Editing a nanobody against a C-terminal sorting domain from Ignavibacteriales

The target is a secretion system C-terminal sorting domain-containing protein from Ignavibacteriales, and the sequence used may be a single domain of it. The binding site combines a patch of beta strands with an adjoining loop.

Target sequence: MYAVLDQENAITEIHEDNNKGYNILGVSPVLGLEDAANILPEDYALYQSYPNPFNPSTTIKYSIPNSDIVNIKVFDILGREVAVLLNEYKPAGTYNIEFNASRFASGVYFYQLHSGNFVETKKMVLLK

The binder is a nanobody of 112 residues, numbered sequentially rather than by an antibody scheme.

Starting sequence: EVQLVESGGGLVQAGGSLRLSCVASGITFSELPNAWYRQPPGNERDWVATIYDTDPLDADSVKGRFTVSRDNAKNTLYLQMNSLEPEDTATYYCWDLLRAIWGQGTLVTVSS

This is the structural model for those sequences.
Amino acid sequence: MYAVLDQENAITEIHEDNNKGYNILGVSPVLGLEDAANILPEDYALYQSYPNPFNPSTTIKYSIPNSDIVNIKVFDILGREVAVLLNEYKPAGTYNIEFNASRFASGVYFYQLHSGNFVETKKMVLLK
Amino acid sequence: EVQLVESGGGLVQAGGSLRLSCVASGITFSELPNAWYRQPPGNERDWVATIYDTDPLDADSVKGRFTVSRDNAKNTLYLQMNSLEPEDTATYYCWDLLRAIWGQGTLVTVSS
């Protein structure tokens, strides 16, 4: 979003509540309030991580249509939880989160999105 | 509405065999991991065996004695347990990774 020469909003929004205010306000250095609102998802989605295969980092994209707690976990091929990438409140929107697997062995992993009643799991392959 | 139901547990003599079943309803099993875990009395839940795609894996503690399998036509996960020992006494749980759900468990008691 392009902001006009009115700096009080940009500066004020940085002071104490800048990150949360930014998400709620939908203003960014590049995108404005209208752009953020226009991209609000209508459905939950968990996208294939990219790159895949990956070494050692990959990006997981997801969408939530309702503000709620978002949980993202990583599991190994035995079905054991090996990492929690996110467990916090998120406003409705589309997000990216990085998984850095530098401490993990090469192999198949699963990542799972849980928010509200929505649960979805996808596969990713670490090739070191 | 989505659930896993284990059955086939019971009392068995050491050296005996049991086959546990886990029937899924509300979903079909996929290529993602399905697993058996067990919780011995007074202990934490431990991994026993997993089938991923068509490849079974088992824990060292049950090495070669337990076999996990899946029957897609019956939507059922199995655990064949042979050469049972008293240390195998536990509640056995079915796990489905796709939906992040556990079954209610079936108790296996192995007596000397």

On the target, the strands contribute Phe75, Val108, Phe110, Gln112, Val119, Thr121 and Lys123, while the loop runs through Asp76, Ile77, Leu78, Gly79 and Arg80. Each round applies an edit to the parent, the best design so far. All structures and effects on binding are computed predictions, not measurements.

Round 1 makes L97R in CDR3. The binder's Leu97 rests against the target's Phe75 and Phe110, and its backbone hydrogen-bonds to Gln112. Predicted affinity is far lower. No reliable pose emerges, probably because a long, charged side chain is a poor substitute for leucine between these aromatic rings.

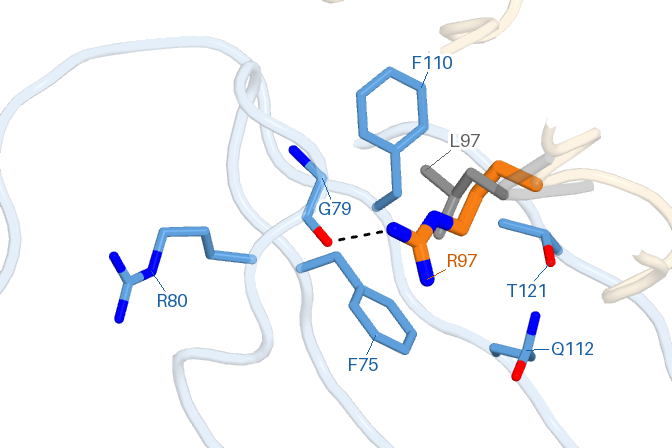
L97R with target Phe75, Phe110 and Gln112; the old side chain is gray, the new one orange and target residues blue. Only one of the repeated predictions is pictured each time, with dashes for its possible hydrogen bonds; the discussion ignores those that don't recur across predictions.

In round 2, T50E replaces a CDR2 threonine that touches the target's Leu78 and hydrogen-bonds to its backbone. The variant is predicted to bind much worse and cannot be placed with confidence. Glutamate is longer and cannot donate a hydrogen bond, so it likely sits badly against the loop's carbonyls.

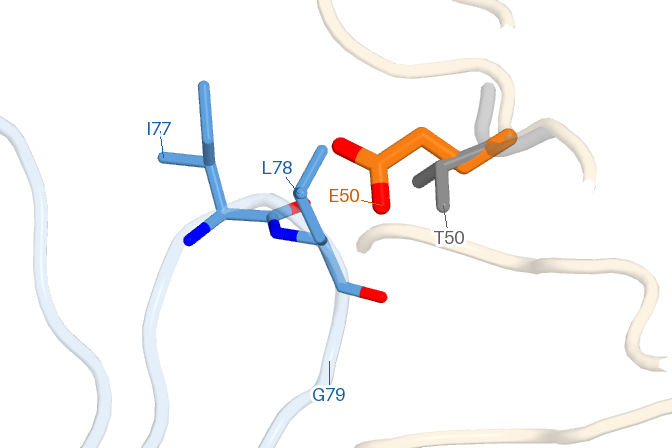
T50E, overlaid on the parent's pose, with target Ile77, Leu78 and Gly79.

Round 3 tries L98I in CDR3, where Leu98 forms a backbone hydrogen bond with the target's Thr121. Predicted affinity falls sharply, and the binding pose becomes uncertain. Isoleucine branches closer to the main chain, which may disturb the conformation that this bond requires.

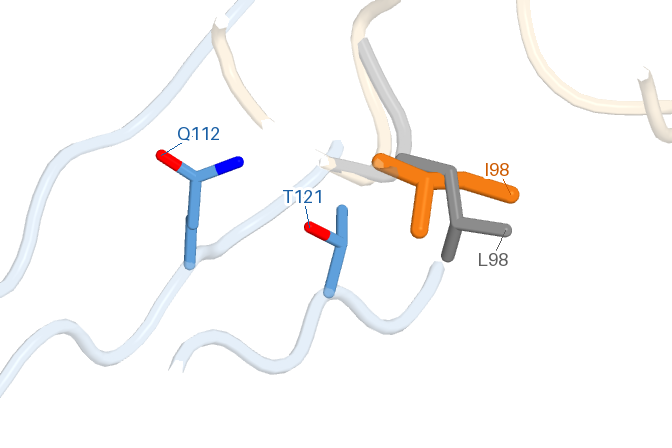
L98I, overlaid on the parent's pose, with target Gln112 and Thr121.

A100G, in round 4, removes the methyl group of a CDR3 alanine that only grazes the target's Gln112. Predicted affinity is essentially unchanged, and the parent stays. Glycine is just as marginal a contact, and the binder's Trp95 now touches the target's Phe75. The methyl group apparently contributes little.

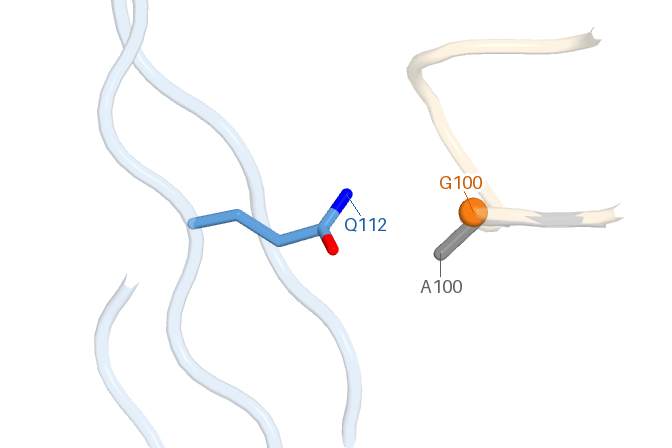
A100G, with the parent overlaid on the new pose, beside target Gln112.

Round 5 introduces Y52D in CDR2, whose Tyr52 lies across the target's Ile77, Val108 and Phe110. This design is predicted to bind far worse. It has no dependable pose, plausibly because a short, charged group cannot cover that nonpolar surface and is costly to bury there.

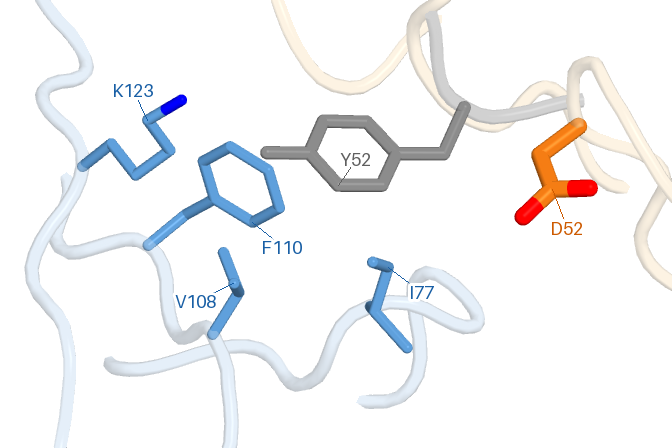
Y52D with target Ile77, Val108, Phe110 and Lys123.

Round 6 turns to CDR1 with L32F, at a leucine that contacts the target's Phe110 and Thr121. Predicted affinity is much higher, and the variant becomes the parent. Phe32 keeps those partners and also reaches Lys122. Elsewhere, the binder's Tyr37 gains a hydrogen bond to the backbone of the target's Gly79, and the backbone of Leu97 gains one to Thr121. The broader ring probably covers the strands more fully and helps seat the rest of the binder.

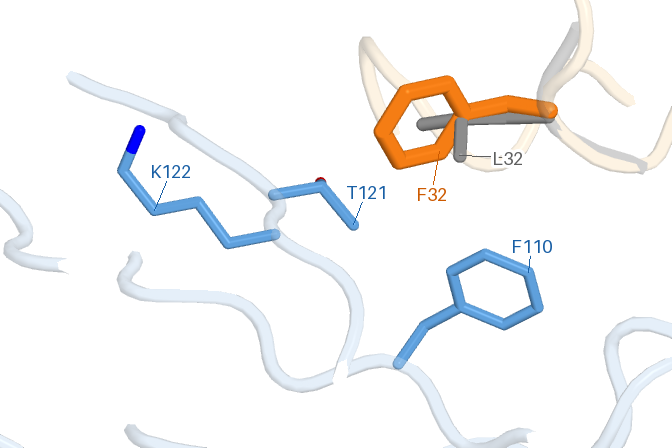
L32F with target Phe110, Thr121 and Lys122.

In round 7, A100Q lengthens the alanine that now brushes the target's Gln112 and Val119. The result is predicted to bind far worse, and no trustworthy pose is found. Since glycine is tolerated here, the likely problem is a lack of room.

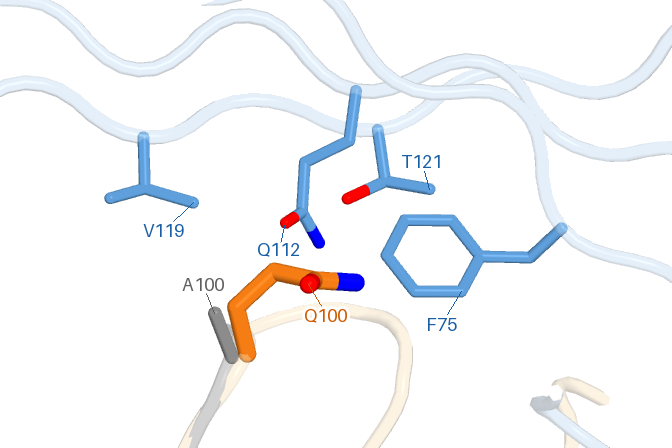
A100Q, overlaid on the parent's pose, with target Phe75, Gln112, Val119 and Thr121.

Round 8 makes R99H at a CDR3 arginine that lightly touches the target's Val119. The variant is predicted to bind better and takes over as parent. His99 makes the same faint contact, so the contacts do not explain the gain.

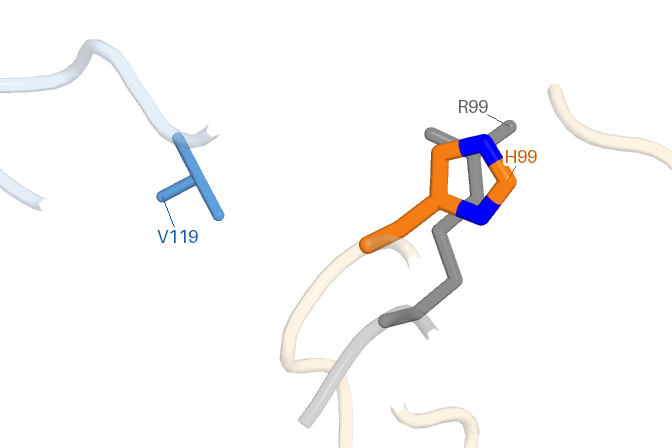
R99H with target Val119.

T50K, in round 9, revisits the threonine that touches and hydrogen-bonds to the target's Leu78. Predicted affinity is lower. Lys50 retains both interactions, but the binder's framework Trp47 loses its contact with Leu78. Lysine can still donate a hydrogen bond, yet its length may interfere with the surrounding packing.

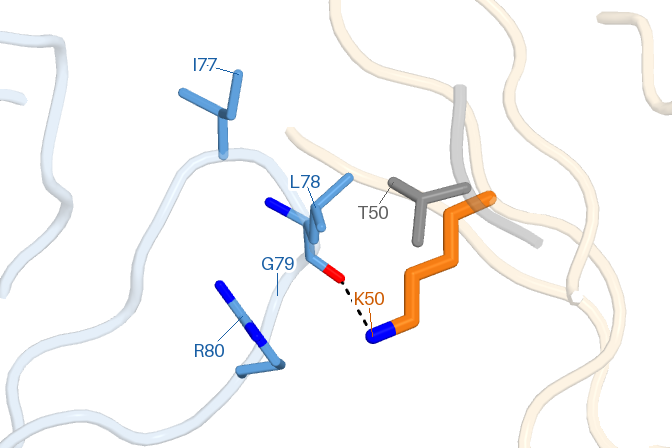
T50K with target Ile77, Leu78, Gly79 and Arg80.

Round 10 tests T50W at the same threonine beside the target's Leu78. This time the design is predicted to bind much worse. Trp50 contacts Leu78 and Gly79 but lacks the hydrogen bond. Although the binder's Leu98 gains contact with the target's Thr121, Pro33 parts from Ile77 and Trp47 from Leu78, suggesting that the bulky ring wedges the loop away.

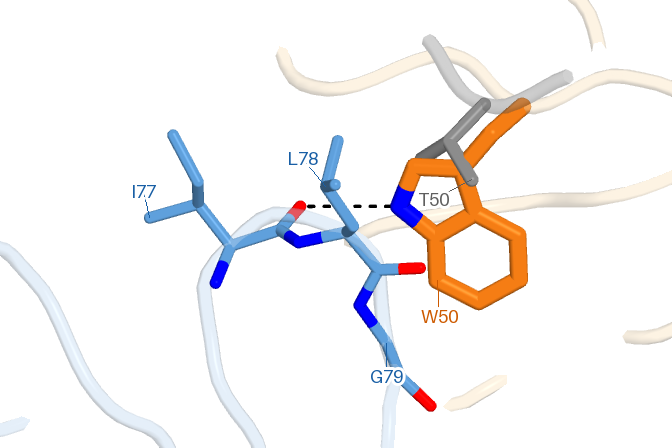
T50W with target Ile77, Leu78 and Gly79.

In round 11, L57Y changes a CDR2 leucine that leans on the target's Leu78. Predicted affinity rises, and the edit is carried forward. Tyr57 spans Ile77 as well as Leu78, and the binder's Trp47 now reaches the target's Arg80, while Phe32 lets go of Lys122. The wider aromatic face likely covers the loop's nonpolar side chains better.

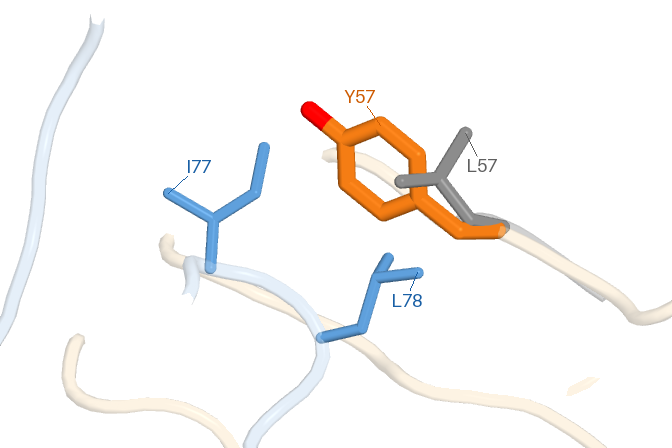
L57Y with target Ile77 and Leu78.

Round 12 makes Y52M, where the tyrosine currently bridges the target's Ile77 and Phe110. The variant is predicted to bind worse. Met52 holds only Phe110, and the binder's Pro33 also loses Ile77. Methionine does less harm than aspartate did, probably because it is nonpolar, but it seems too narrow to replace the ring.

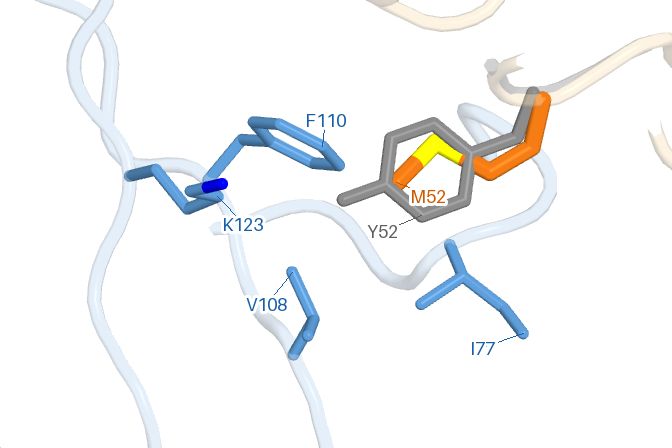
Y52M with target Ile77, Val108, Phe110 and Lys123.

T50F, in round 13, again replaces the threonine bonded to the backbone of the target's Leu78. A large drop in predicted affinity follows. Phe50 touches Ile77 and Leu78 but cannot form the hydrogen bond. The binder's Tyr57 loses both of those residues, and Trp95 loses its bond to the target's Gly79 backbone, so the new ring appears to displace its neighbors.

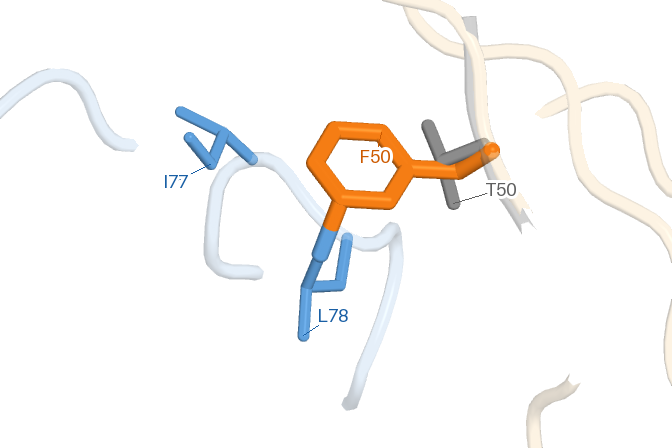
T50F, with the parent overlaid on the new pose, beside target Ile77 and Leu78.

Round 14 applies F32Y, adding a hydroxyl to the ring that sits on the target's Phe110 and Thr121. The design is predicted to bind about as well, and the parent is retained. Tyr32 has the same partners, which suggests that the ring matters and the hydroxyl adds little.

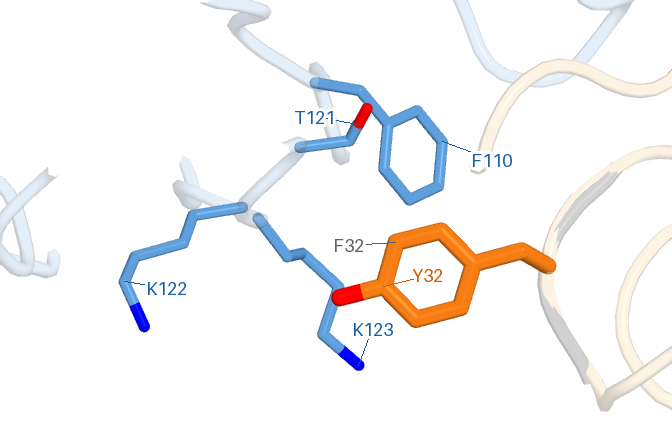
F32Y with target Phe110, Thr121, Lys122 and Lys123.

In round 15, P33N replaces the CDR1 proline nestled against the target's Ile77 and Phe110. Predicted affinity is far lower. Asn33 keeps Phe110 and hydrogen-bonds to the Ile77 backbone, but neither it nor the binder's Tyr57 packs against Ile77 any longer. The new bond apparently cannot make up for proline's nonpolar fit and rigidity.

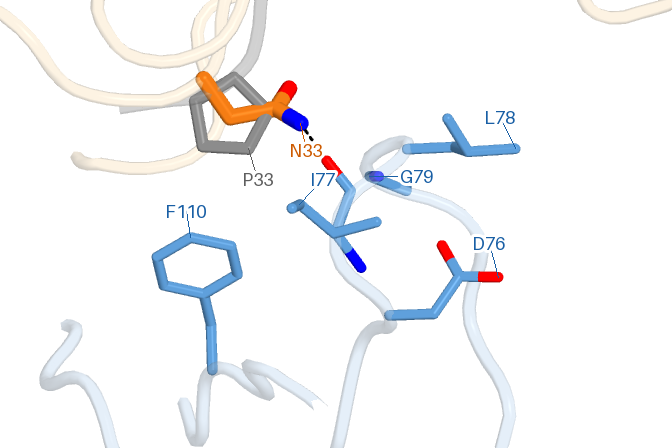
P33N with target Asp76, Ile77, Leu78, Gly79 and Phe110.

Round 16 tries P33R at the same proline between the target's Ile77 and Phe110. It too is predicted to bind much worse, and its placement is unresolved. As with asparagine, a flexible polar side chain probably suits this spot poorly, and arginine adds bulk and charge.

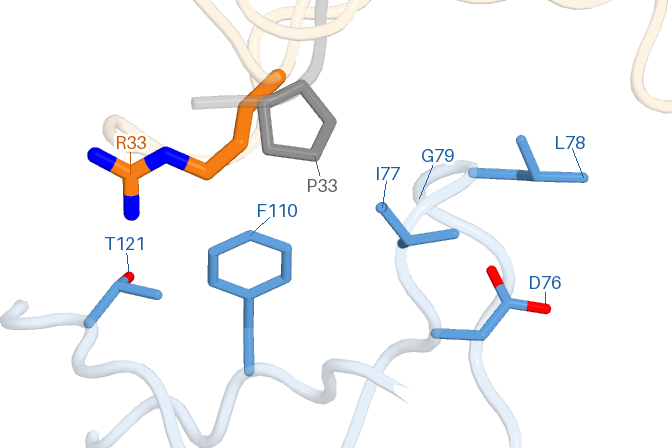
P33R with target Ile77, Phe110 and surrounding residues.

D58Y, in round 17, alters a CDR2 aspartate with no consistent target contact. Predicted affinity stays about level, so the edit is not kept. Tyr58 makes no lasting contact either, and an aromatic ring presumably offers little without a surface to meet.

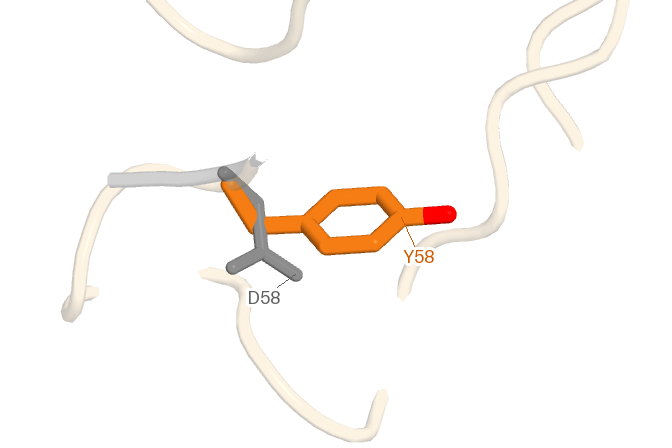
D58Y, with no target residue near enough to be drawn.

Round 18 makes T50M at the threonine that contacts the target's Leu78 and bonds to its backbone. The variant is predicted to bind far worse. Met50 touches Leu78 without the hydrogen bond. The binder's Pro33 and Tyr57 lose the target's Ile77, and Trp95 merely touches Gly79 instead of bonding to it. Every replacement tried here is larger than threonine, and only lysine, the least damaging, is seen to keep the bond, so both size and hydrogen bonding probably matter.

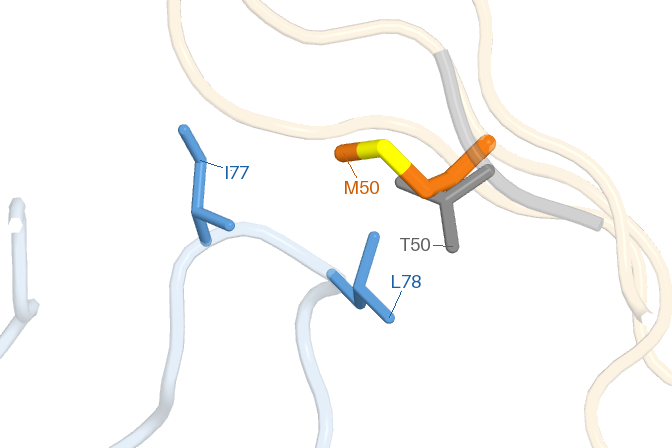
T50M with target Ile77 and Leu78.

The best design overall is the parent established in round 11, carrying L32F+L57Y+R99H. It is predicted to bind far better than the starting nanobody, and its interface is modelled with confidence.

Final sequence: EVQLVESGGGLVQAGGSLRLSCVASGITFSEFPNAWYRQPPGNERDWVATIYDTDPYDADSVKGRFTVSRDNAKNTLYLQMNSLEPEDTATYYCWDLLHAIWGQGTLVTVSS

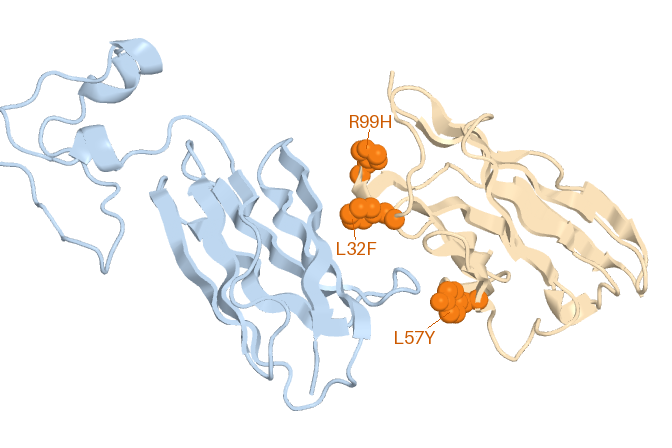
The final complex, with the target pale blue, the binder pale orange and side chains that differ from the start as orange spheres.

The predictions favor a binder that covers the target's nonpolar patch while hydrogen-bonding to the backbone of its loop. Around the target's Phe110, they favor phenylalanine or tyrosine at binder position 32, proline at 33, tyrosine at 52 and leucine at 97. Over the target's Ile77 and Leu78, they favor tyrosine at 57 and a compact, hydrogen-bonding threonine at 50. The binder's Trp47 packs against Leu78 and Arg80, while Tyr37 and Trp95 bond to the Gly79 backbone, although none of these residues was varied.

In CDR3, the predictions favor leucine over isoleucine at 98, whose backbone bonds to the target's Thr121, histidine over arginine at 99, and alanine or glycine at 100. Position 58 appears indifferent to the one change tried. They argue against charged side chains at 33, 52 and 97, against trading Pro33 for a polar contact, and against added bulk at 50 or 100.